# Nanobody substitutions at an interface with nickel superoxide dismutase

The target is nickel superoxide dismutase from a Gammaproteobacteria bacterium.

Target sequence: MIDIKKIKAHCDIPCAIYDTMPAQYQALSVIRFLDLINEISNSLDDPENLAKLVRLIDQKEVHAVNAKNEITTIWGDYFKEPQISKYPEIHEITHSIMIAASKCKQSLDRQNGLDLLKNINQFSEIFWATKDMETELKTVPYEPKLEVVCPK

Starting nanobody, numbered sequentially like the target: EVQLVESGGGLVQPGGSLRLSCAASGFTISKYAIAWFRQAPGKEREGVSGISIYYGNTYYADSVKGRFTISSDNAKNTVYLQMNSLRPEDTAVYYCARGRRILRIPLPIEEFDYWGKGTLVTVSS

A model of the two together, with the target as the first chain:
């Protein structure tokens, strides 16, 4: 009988399924939470809005961390010598994502969320290029209705 | 139909300046990389400078760094190459080309799918 706890501890097992959309979702969520925080910022004398603010800030920070984790997994597990040799800029782009995500945890400035999404989109362009896939920009059909890089 | 039209070439003395324009139609420059290449007589086409407007990256070949500046005007769907301190070795036909949204370095020619007809720059006394 396989010990489920030991199987779950093997985080380095390659699933061969990699996609940048989970990271894009996390960045979109950060931006959405920043917008919601801004919408209630002038109504904080209402205790319900103060409680909502605390929950929104918490969720913003959770999603910023999740964005880092999604990118780190692809960067660490998928990008090997063939990909890195062709696209060495992936390391600087990954580092820029980490910086932007940390700024999203530490502030309420919407521009930090936009920078995070842009850097993740740039990562996504390289990711799909390593698979010989063309990409396009699509506007998501939900708030914040921003562009994401998608494979054609 | 995708088109790139270069203009602004001409004869200039060493030390002079020119500004090249690449007017694009059939696509939005903000969603692609645009690069300048040049080809001198008897030489292979080489990358000069490139820009990805969406991501804000630029590239300059070592031979032109500090002398050339690439820029864009999204409202005019046009990319510019400001060429200062021109030298006789800058004499070439200059081509504008479109690549994918991410700017590939050092402008590998095979990554660019549409090309203009070129504009001649002659640097001579």
């Amino acid at each position: 009988m396989i010990d489920i706890k030991k199987i779950k501890a093997h985080c380095d097992i390659p699933c061969a399924i990699y996609d940048t959309m989970p990271a894009q979702y996390q960045a979109l969520s950060v931006i959405r939470f920043l917008d919601l925080i801004n919408e209630i910022s002038n109504s904080l004398d209402d205790p319900e809005n103060l409680a909502k603010l605390v929950r929104l800030i918490d969720q913003k920070e959770v999603h910023a961390v999740n964005a880092k984790n999604e990118i780190t997994t692809i960067w660490g597990d998928y990008f090997k010598e063939p990909q890195i040799s062709k696209y060495p800029e992936i390391h600087e782009i990954t580092h820029s994502i980490m910086i932007a995500a940390s700024k999203c945890k530490q502030s309420l400035d919407r521009q930090n969320g936009l920078d995070l999404l842009k850097n993740i989109n740039q990562f996504s362009e390289i990711f799909w290029a390593t698979k010989d896939m063309e990409t396009e920009l699509k506007t998501v059909p939900y708030e914040p209705k921003l562009e994401v890089v998608c494979p054609k | 139909e995708v088109q790139l039209v270069e203009s602004g070439g001409g004869l200039v003395q060493p030390g002079g300046s020119l500004r090249l324009s690449c007017a694009a139609s059939g696509f939005t420059i903000s969603k692609y990389a645009i690069a300048w290449f040049r080809q001198a007589p008897g030489k292979e086409r080489e990358g000069v400078s490139g820009i990805s407007i969406y991501y804000g990256n630029t590239y300059y070949a070592d031979s032109v760094k500090g002398r050339f500046t690439i820029s864009s005007d999204n409202a005019k769907n046009t990319v510019y190459l400001q060429m200062n301190s021109l030298r006789p070795e800058d004499t070439a036909v200059y081509y504008c080309a479109r690549g994918r949204r991410i700017l590939r370095i050092p402008l590998p020619i095979e990554e660019f799918d549409y090309w203009g007809k070129g504009t001649l720059v002659t640097v001579s006394s």

All structures and effects described here are computed predictions, and none has been confirmed by experiment.

## CDR3 and its neighbouring loops

The first design combines Ile34 to Thr, Ile102 to Phe and Ile105 to Arg, and its predicted affinity exceeds that of the starting nanobody. In CDR3, Ile102 lies against target Glu125 and Ile126, and the larger Phe ring extends this contact to target Glu89, Ile93 and Gln122. Ile105 has no stable partner, whereas Arg forms a salt bridge with target Glu89 and a hydrogen bond to the backbone of target Lys86. Neither residue at CDR1 position 34 contacts the target steadily. Broader packing and charge pairing are plausible causes, though their shares cannot be separated. All three substitutions enter the working design.

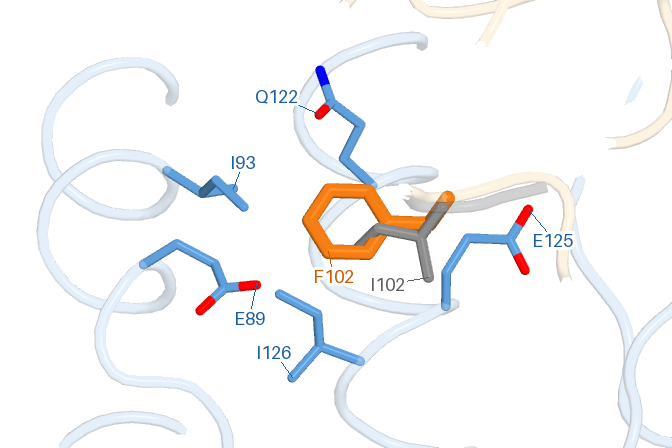
Ile102 to Phe beside target Glu89, Ile93, Gln122, Glu125 and Ile126, with the old side chain gray, the new one orange and target residues blue. Throughout, dashed lines are the polar contacts of just the one model drawn; the text follows the consensus of the predictions, so the two can differ.

With Glu111 to Asp in CDR3, the binder is predicted to bind the target more readily. Glu111 only grazes target Lys86, and the shorter Asp has no lasting contact, so direct interactions do not explain the gain. Elsewhere, binder Phe102 trades target Glu89, Ile93 and Gln122 for Tyr87, and binder Arg104 settles against target Lys86 despite their like charges. Asp111 is carried forward.

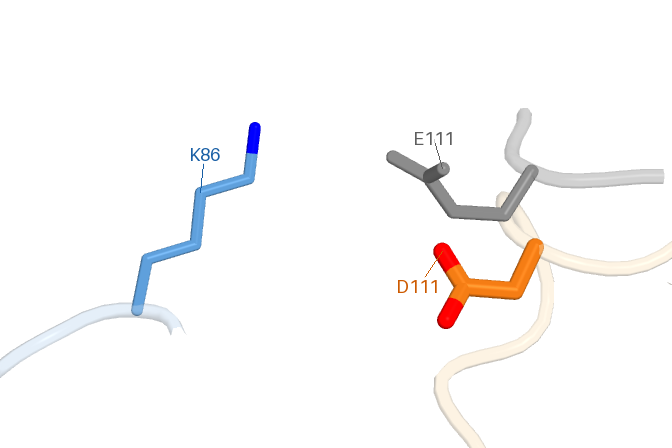
Glu111 to Asp, shown with target Lys86.

For the design with Tyr55 to Glu, Arg100 to Leu and Arg101 to Tyr, the computed verdict is strongly detrimental. The binder can no longer be placed reliably. In the working design, Tyr55 of CDR2 rests on the target helix from Lys118 to Glu125, Arg101 pairs with target Glu125, and Arg100 brushes target Ala129. Removing two positive charges and adding a negative one probably suits this acidic area poorly. The working design is unchanged.

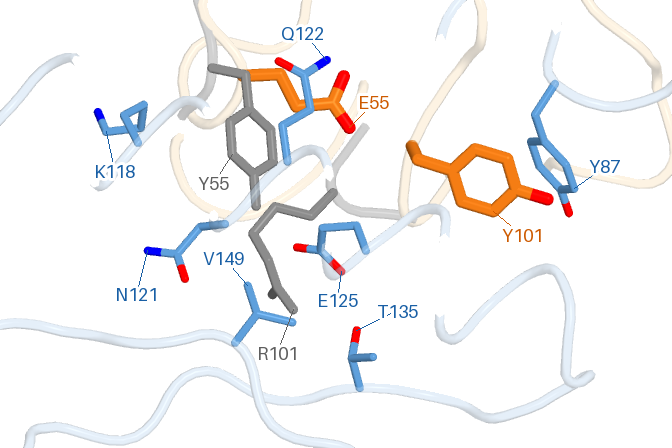
Arg101 to Tyr and Tyr55 to Glu, laid onto the earlier pose, near target Lys118, Asn121, Gln122, Glu125 and Thr135.

Together, Arg100 to Trp, Phe102 to Arg and Arg104 to Gly sharply reduce predicted affinity. No dependable binding arrangement emerges. Phe102 normally covers target Tyr87, Glu125, Ile126 and Ala129, a largely nonpolar patch that may accept a charged side chain poorly. Gly cannot reproduce the side-chain contacts of Arg104 with target Lys86 and Tyr87, and Trp adds bulk at position 100. Any of these could contribute, and none is kept.

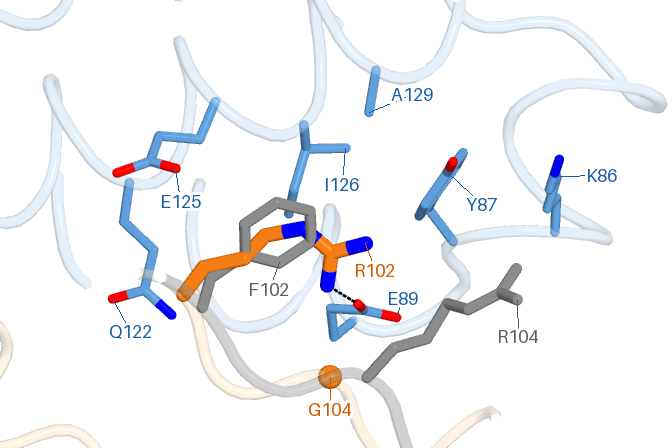
Phe102 to Arg and Arg104 to Gly near target Lys86, Tyr87, Glu125, Ile126 and Ala129.

The form carrying Lys31 to Phe and Arg104 to Asp is predicted to perform far worse than the working design. Its position on the target is uncertain. Phe cannot maintain the salt bridge between Lys31 of CDR1 and target Glu147. Asp104 might seem a natural partner for target Lys86, but target Glu89 and Glu92 are also nearby and could repel it. The pair is discarded with neither effect isolated.

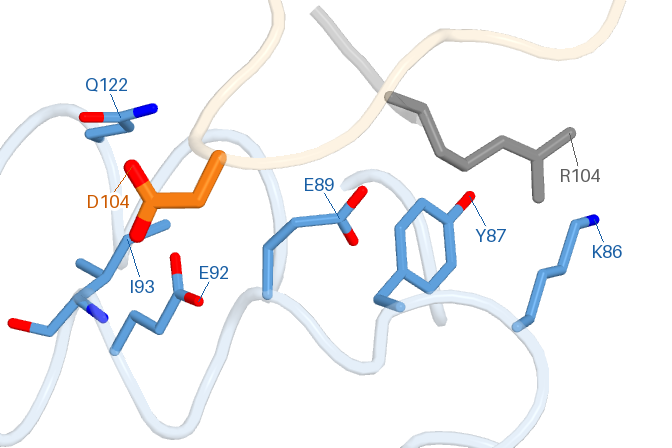
Arg104 to Asp, laid onto the earlier pose, near target Lys86, Tyr87, Glu89 and Glu92.

## CDR3 and the target glutamates

Taken alone, Arg101 to Tyr gives a design that is expected to bind much worse. Arg101 lies against target Glu125 and Leu137, forms a salt bridge with Glu125 and hydrogen-bonds to target Thr135. Tyr retains only the packing against Glu125, and binder Tyr54 exchanges its hydrogen bond to target Glu147 for one to Asn121. The long, charged Arg appears to link a target helix and strand in a way the neutral ring cannot, and it stays.

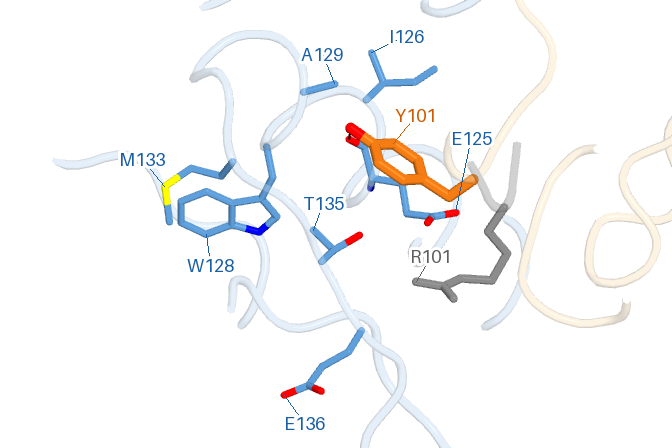
Arg101 to Tyr among target Glu125, Ile126, Trp128, Ala129 and Thr135.

The predicted affinity conferred by Arg105 to Phe trails that of the working design. At this stage Arg105 forms salt bridges with target Glu89 and Glu92, and its backbone hydrogen-bonds to Glu89. Phe keeps none of these interactions. A nonpolar ring is probably a poor match for these acidic helix residues, and Arg105 is retained.

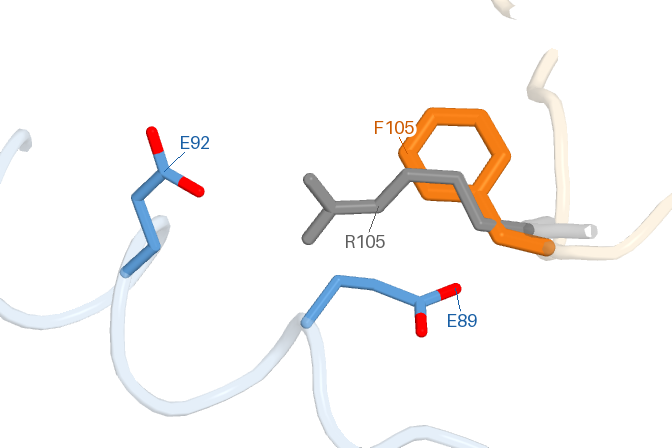
Arg105 to Phe beside target Glu89 and Glu92.

When Lys31 to Ile accompanies Arg105 to Phe, the modelled binder engages the target far less readily. Phe105 again lacks a stable partner, while Ile31 gives up the salt bridge to target Glu147 for a faint contact with target Leu137. The loss is larger than with Phe105 alone, suggesting that Ile31 offers too little in exchange for the charge pair. Both substitutions are dropped.

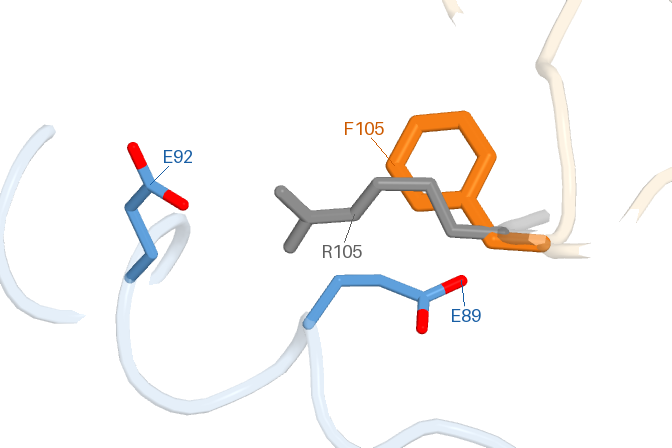
Arg105 to Phe in the design that also carries Ile31, with target Glu89 and Glu92.

The combination of Ile29 to Leu, Phe102 to Leu and Arg104 to Leu is computed to be strongly detrimental. The binder shifts on the target. Leu102 contacts target Glu125 and Leu137 but leaves Tyr87, Ile126 and Ala129, and Leu104 loses target Lys86 and Tyr87. Position 29 in CDR1 has no steady contact in either form. Release of the Tyr87 region may explain the shift, which also costs binder Asn57 its hydrogen bond to target Gln122. The working design stands.

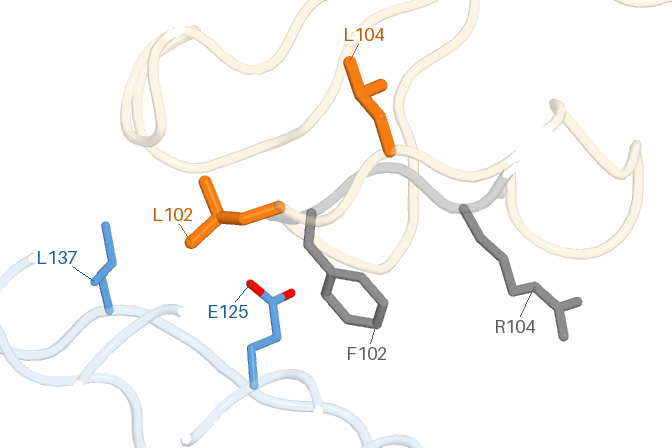
Phe102 to Leu and Arg104 to Leu, with the old binder laid onto the new pose, beside target Glu125 and Leu137.

## CDR2 and the target helix around Gln122

On its own, the Tyr55 to Glu substitution greatly reduces predicted affinity. Tyr55 spreads across target Lys118, Asn121, Gln122 and Glu125, hydrogen-bonding to Glu125 and to the backbone of Asn121. Glu holds no stable contact, plausibly because it lacks the ring and would bring a negative charge near Glu125. The binder moves, and its Tyr54 leaves target Leu137 and Glu147 for Gln122 and Glu125. The substitution is rejected.

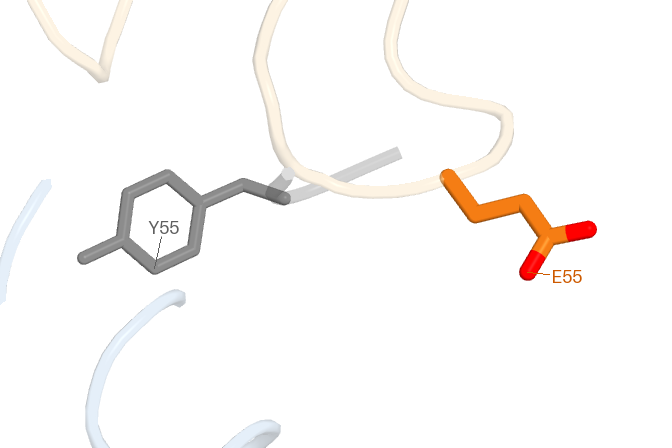
Tyr55 to Glu, with the old binder laid onto the new pose and no target residue close enough to be drawn.

The Tyr55 to Asn form is also predicted to perform far worse than the working design. Asn is neutral and can form hydrogen bonds, yet it makes only slight contact with target Lys118. Binder Tyr54 again moves onto the helix, and binder Asn57 loses target Gln122. Charge repulsion therefore seems insufficient to explain the sensitivity of this position, and size probably matters too. Tyr55 remains.

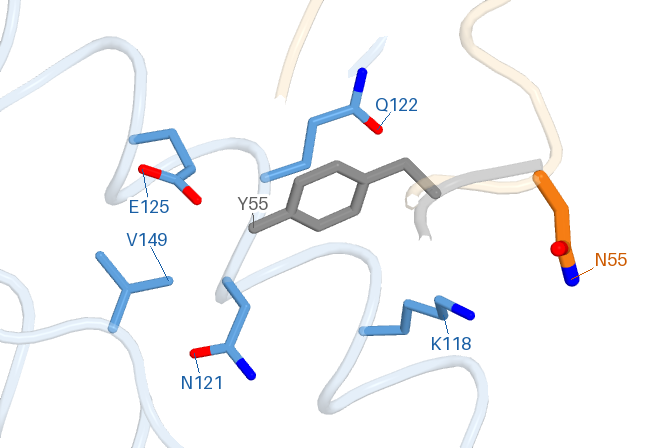
Tyr55 to Asn near target Lys118, Asn121, Gln122, Glu125 and Val149.

With Tyr55 to His, the expected result is much weaker binding. His preserves contact with target Gln122 and Glu125, including the hydrogen bond to Glu125, but does not reach Lys118 or Asn121. The links from binder Tyr54 to target Glu147 and from binder Arg105 to target Glu89 also weaken, losing a hydrogen bond and a salt bridge respectively. A smaller polar ring apparently cannot replace the full span of Tyr, so His is not adopted.

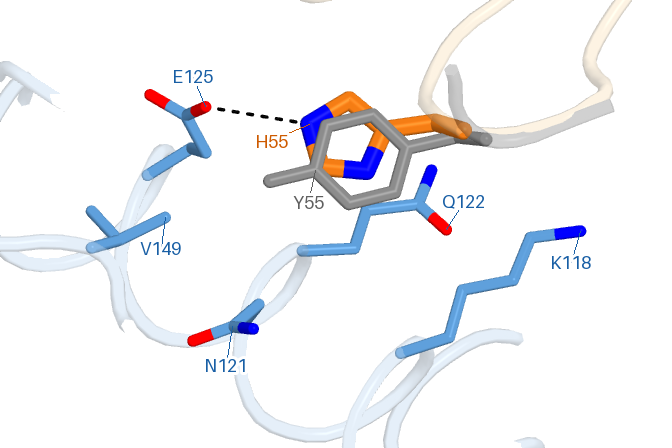
Tyr55 to His near target Lys118, Asn121, Gln122, Glu125 and Val149.

## CDR1 and the CDR3 segment around position 104

The predicted affinity conferred by Arg105 to His roughly equals that of the working design. His loses the salt bridges to target Glu89 and Glu92 but keeps the backbone hydrogen bond to Glu89, which Phe did not. This suggests that a polar residue preserving the backbone contact can suffice without the charge pairs. With no gain, the working design keeps Arg105.

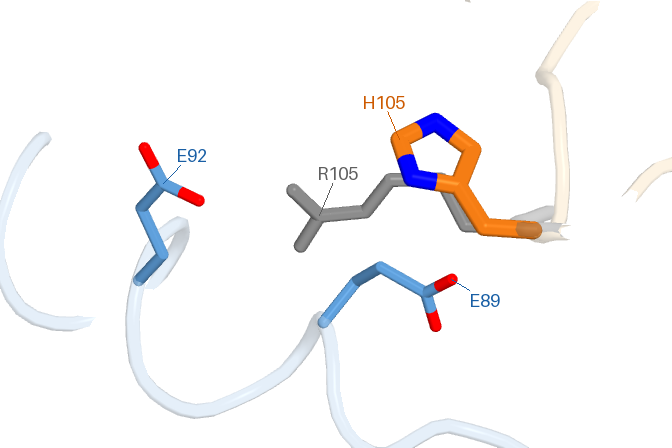
Arg105 to His beside target Glu89 and Glu92.

Given Lys31 to Thr, Phe102 to Ile and Phe112 to Tyr, the binder is predicted to bind less readily. Thr31 contacts target Leu137 in place of the salt bridge to Glu147. Ile102 makes a backbone hydrogen bond to target Gln122 but loses the packing of the Phe ring, and the binder shifts. Position 112 has no stable contact before or after. Lost packing at position 102 is a plausible but unisolated cause, and none of the three is kept.

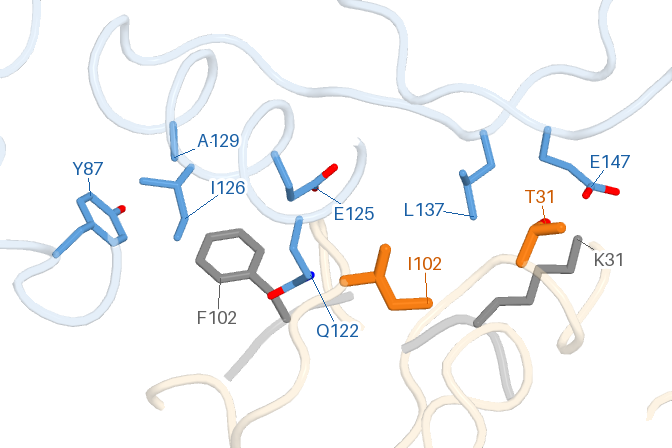
Phe102 to Ile and Lys31 to Thr, with target Tyr87, Gln122, Glu125, Ile126, Leu137 and Glu147.

For Lys31 to Tyr together with Arg104 to Pro, the computed verdict is beneficial. Tyr31 exchanges the salt bridge to target Glu147 for packing against Leu137. Pro104 keeps contact with target Tyr87 and gives up the interactions with Lys86, including the close approach of like charges. Binder Asp111 gains a hydrogen bond to target Tyr87 and binder Arg100 settles on target Ala129, although Arg105 loses its salt bridge to target Glu89. Relieved repulsion, a stiffer loop and aromatic packing may each help, but the substitutions are not separated. Both join the working design.

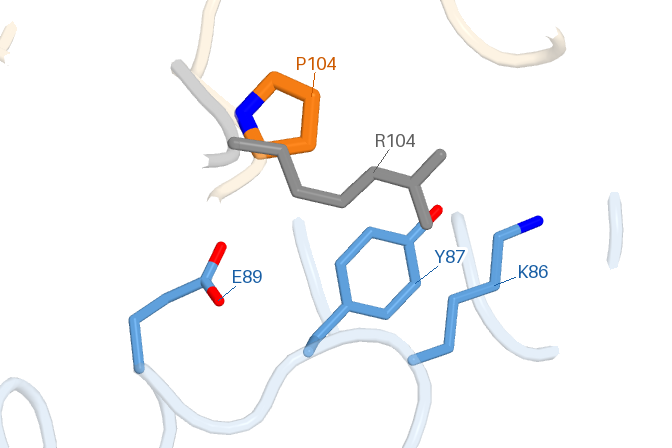
Arg104 to Pro beside target Lys86, Tyr87 and Glu89.

Pairing Phe102 to Met with Arg105 to His markedly reduces predicted affinity. The prediction no longer settles on a trustworthy complex. Flexible Met replaces the flat ring over target Tyr87, Ile126 and Ala129, and His is unlikely to keep the salt bridge to target Glu92. The earlier tolerance of His105 points toward Met102, but that result came before Tyr31 and Pro104, so the attribution is tentative. Neither substitution is retained.

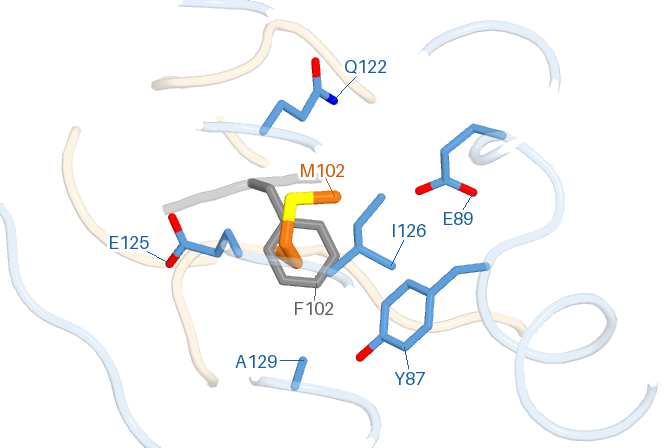
Phe102 to Met near target Tyr87, Glu125, Ile126 and Ala129.

The form with Tyr55 to Ser and Arg100 to Phe is predicted to perform far worse than the working design. The binder is displaced, and Ser55 loses the helix contacts of Tyr, merely skimming target Glu89. Phe100 keeps target Ala129 and adds Tyr87 and Glu125, but lacks the hydrogen bond of Arg100 to the backbone of target Met133. Binder Tyr31 and Tyr54 both leave target Leu137. The result fits the other replacements of Tyr55, although Phe100 may contribute, and the pair is discarded.

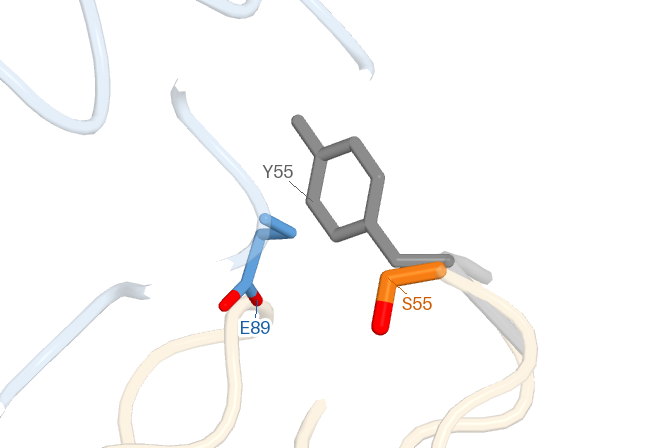
Tyr55 to Ser, with the old binder laid onto the new pose, beside target Glu89.

The Leu103 to Ala design is expected to bind far worse. It yields no reliable placement, although Leu103 has only marginal contact with target Glu89. Its contacts do not explain so large an effect, and Leu103 may instead support the shape of CDR3. It stays in place.

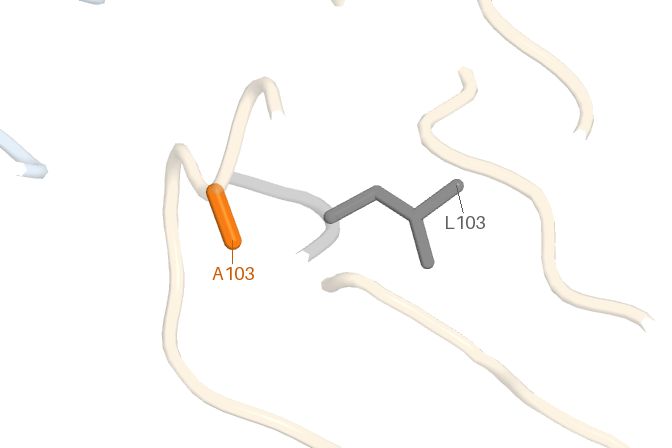
Leu103 to Ala, laid onto the earlier pose, with no target residue close enough to be drawn.

## The interface as a whole

The best design overall carries Lys31 to Tyr, Ile34 to Thr, Ile102 to Phe, Arg104 to Pro, Ile105 to Arg and Glu111 to Asp. Its interface is modelled with confidence, and its predicted binding is far better than that of the starting nanobody.

Final sequence: EVQLVESGGGLVQPGGSLRLSCAASGFTISYYATAWFRQAPGKEREGVSGISIYYGNTYYADSVKGRFTISSDNAKNTVYLQMNSLRPEDTAVYYCARGRRFLPRPLPIEDFDYWGKGTLVTVSS

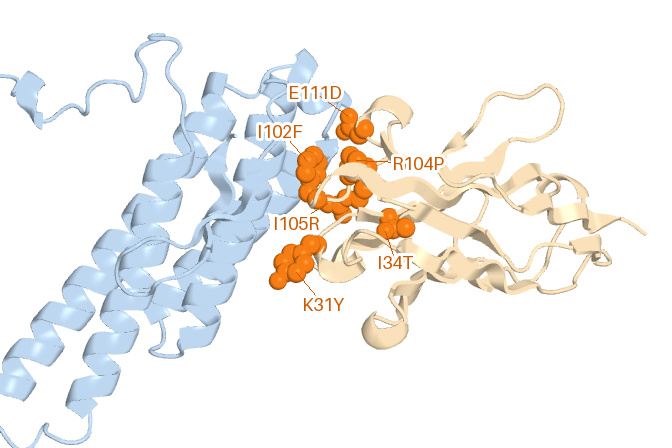
The final complex, with the target pale blue, the binder pale orange and side chains that differ from the start as orange spheres.

The predictions favor a binder centred on the target helix containing Glu125. Position 55 calls for Tyr, whose large ring and hydrogen bonding span target Lys118 to Glu125. Position 101 favors Arg, which joins target Glu125 to Thr135 and Leu137. Position 102 favors Phe over the patch formed by target Tyr87, Ile126 and Ala129, although its alternatives appear only alongside other substitutions.

At one edge, binder Tyr31 and Tyr54 cover target Leu137. At the other, Pro104 rests on target Tyr87, and binder Glu110 and Asp111 pair with target Lys86. Position 105 favors a polar residue, Arg or in one background His, that keeps its backbone bond to target Glu89.

The predictions argue against smaller or acidic residues at position 55, Tyr at 101, Phe at 105 and Ile at 31, the last seen only with Phe105. They also argue against trimming Leu103, which shows that a residue with little target contact can still matter.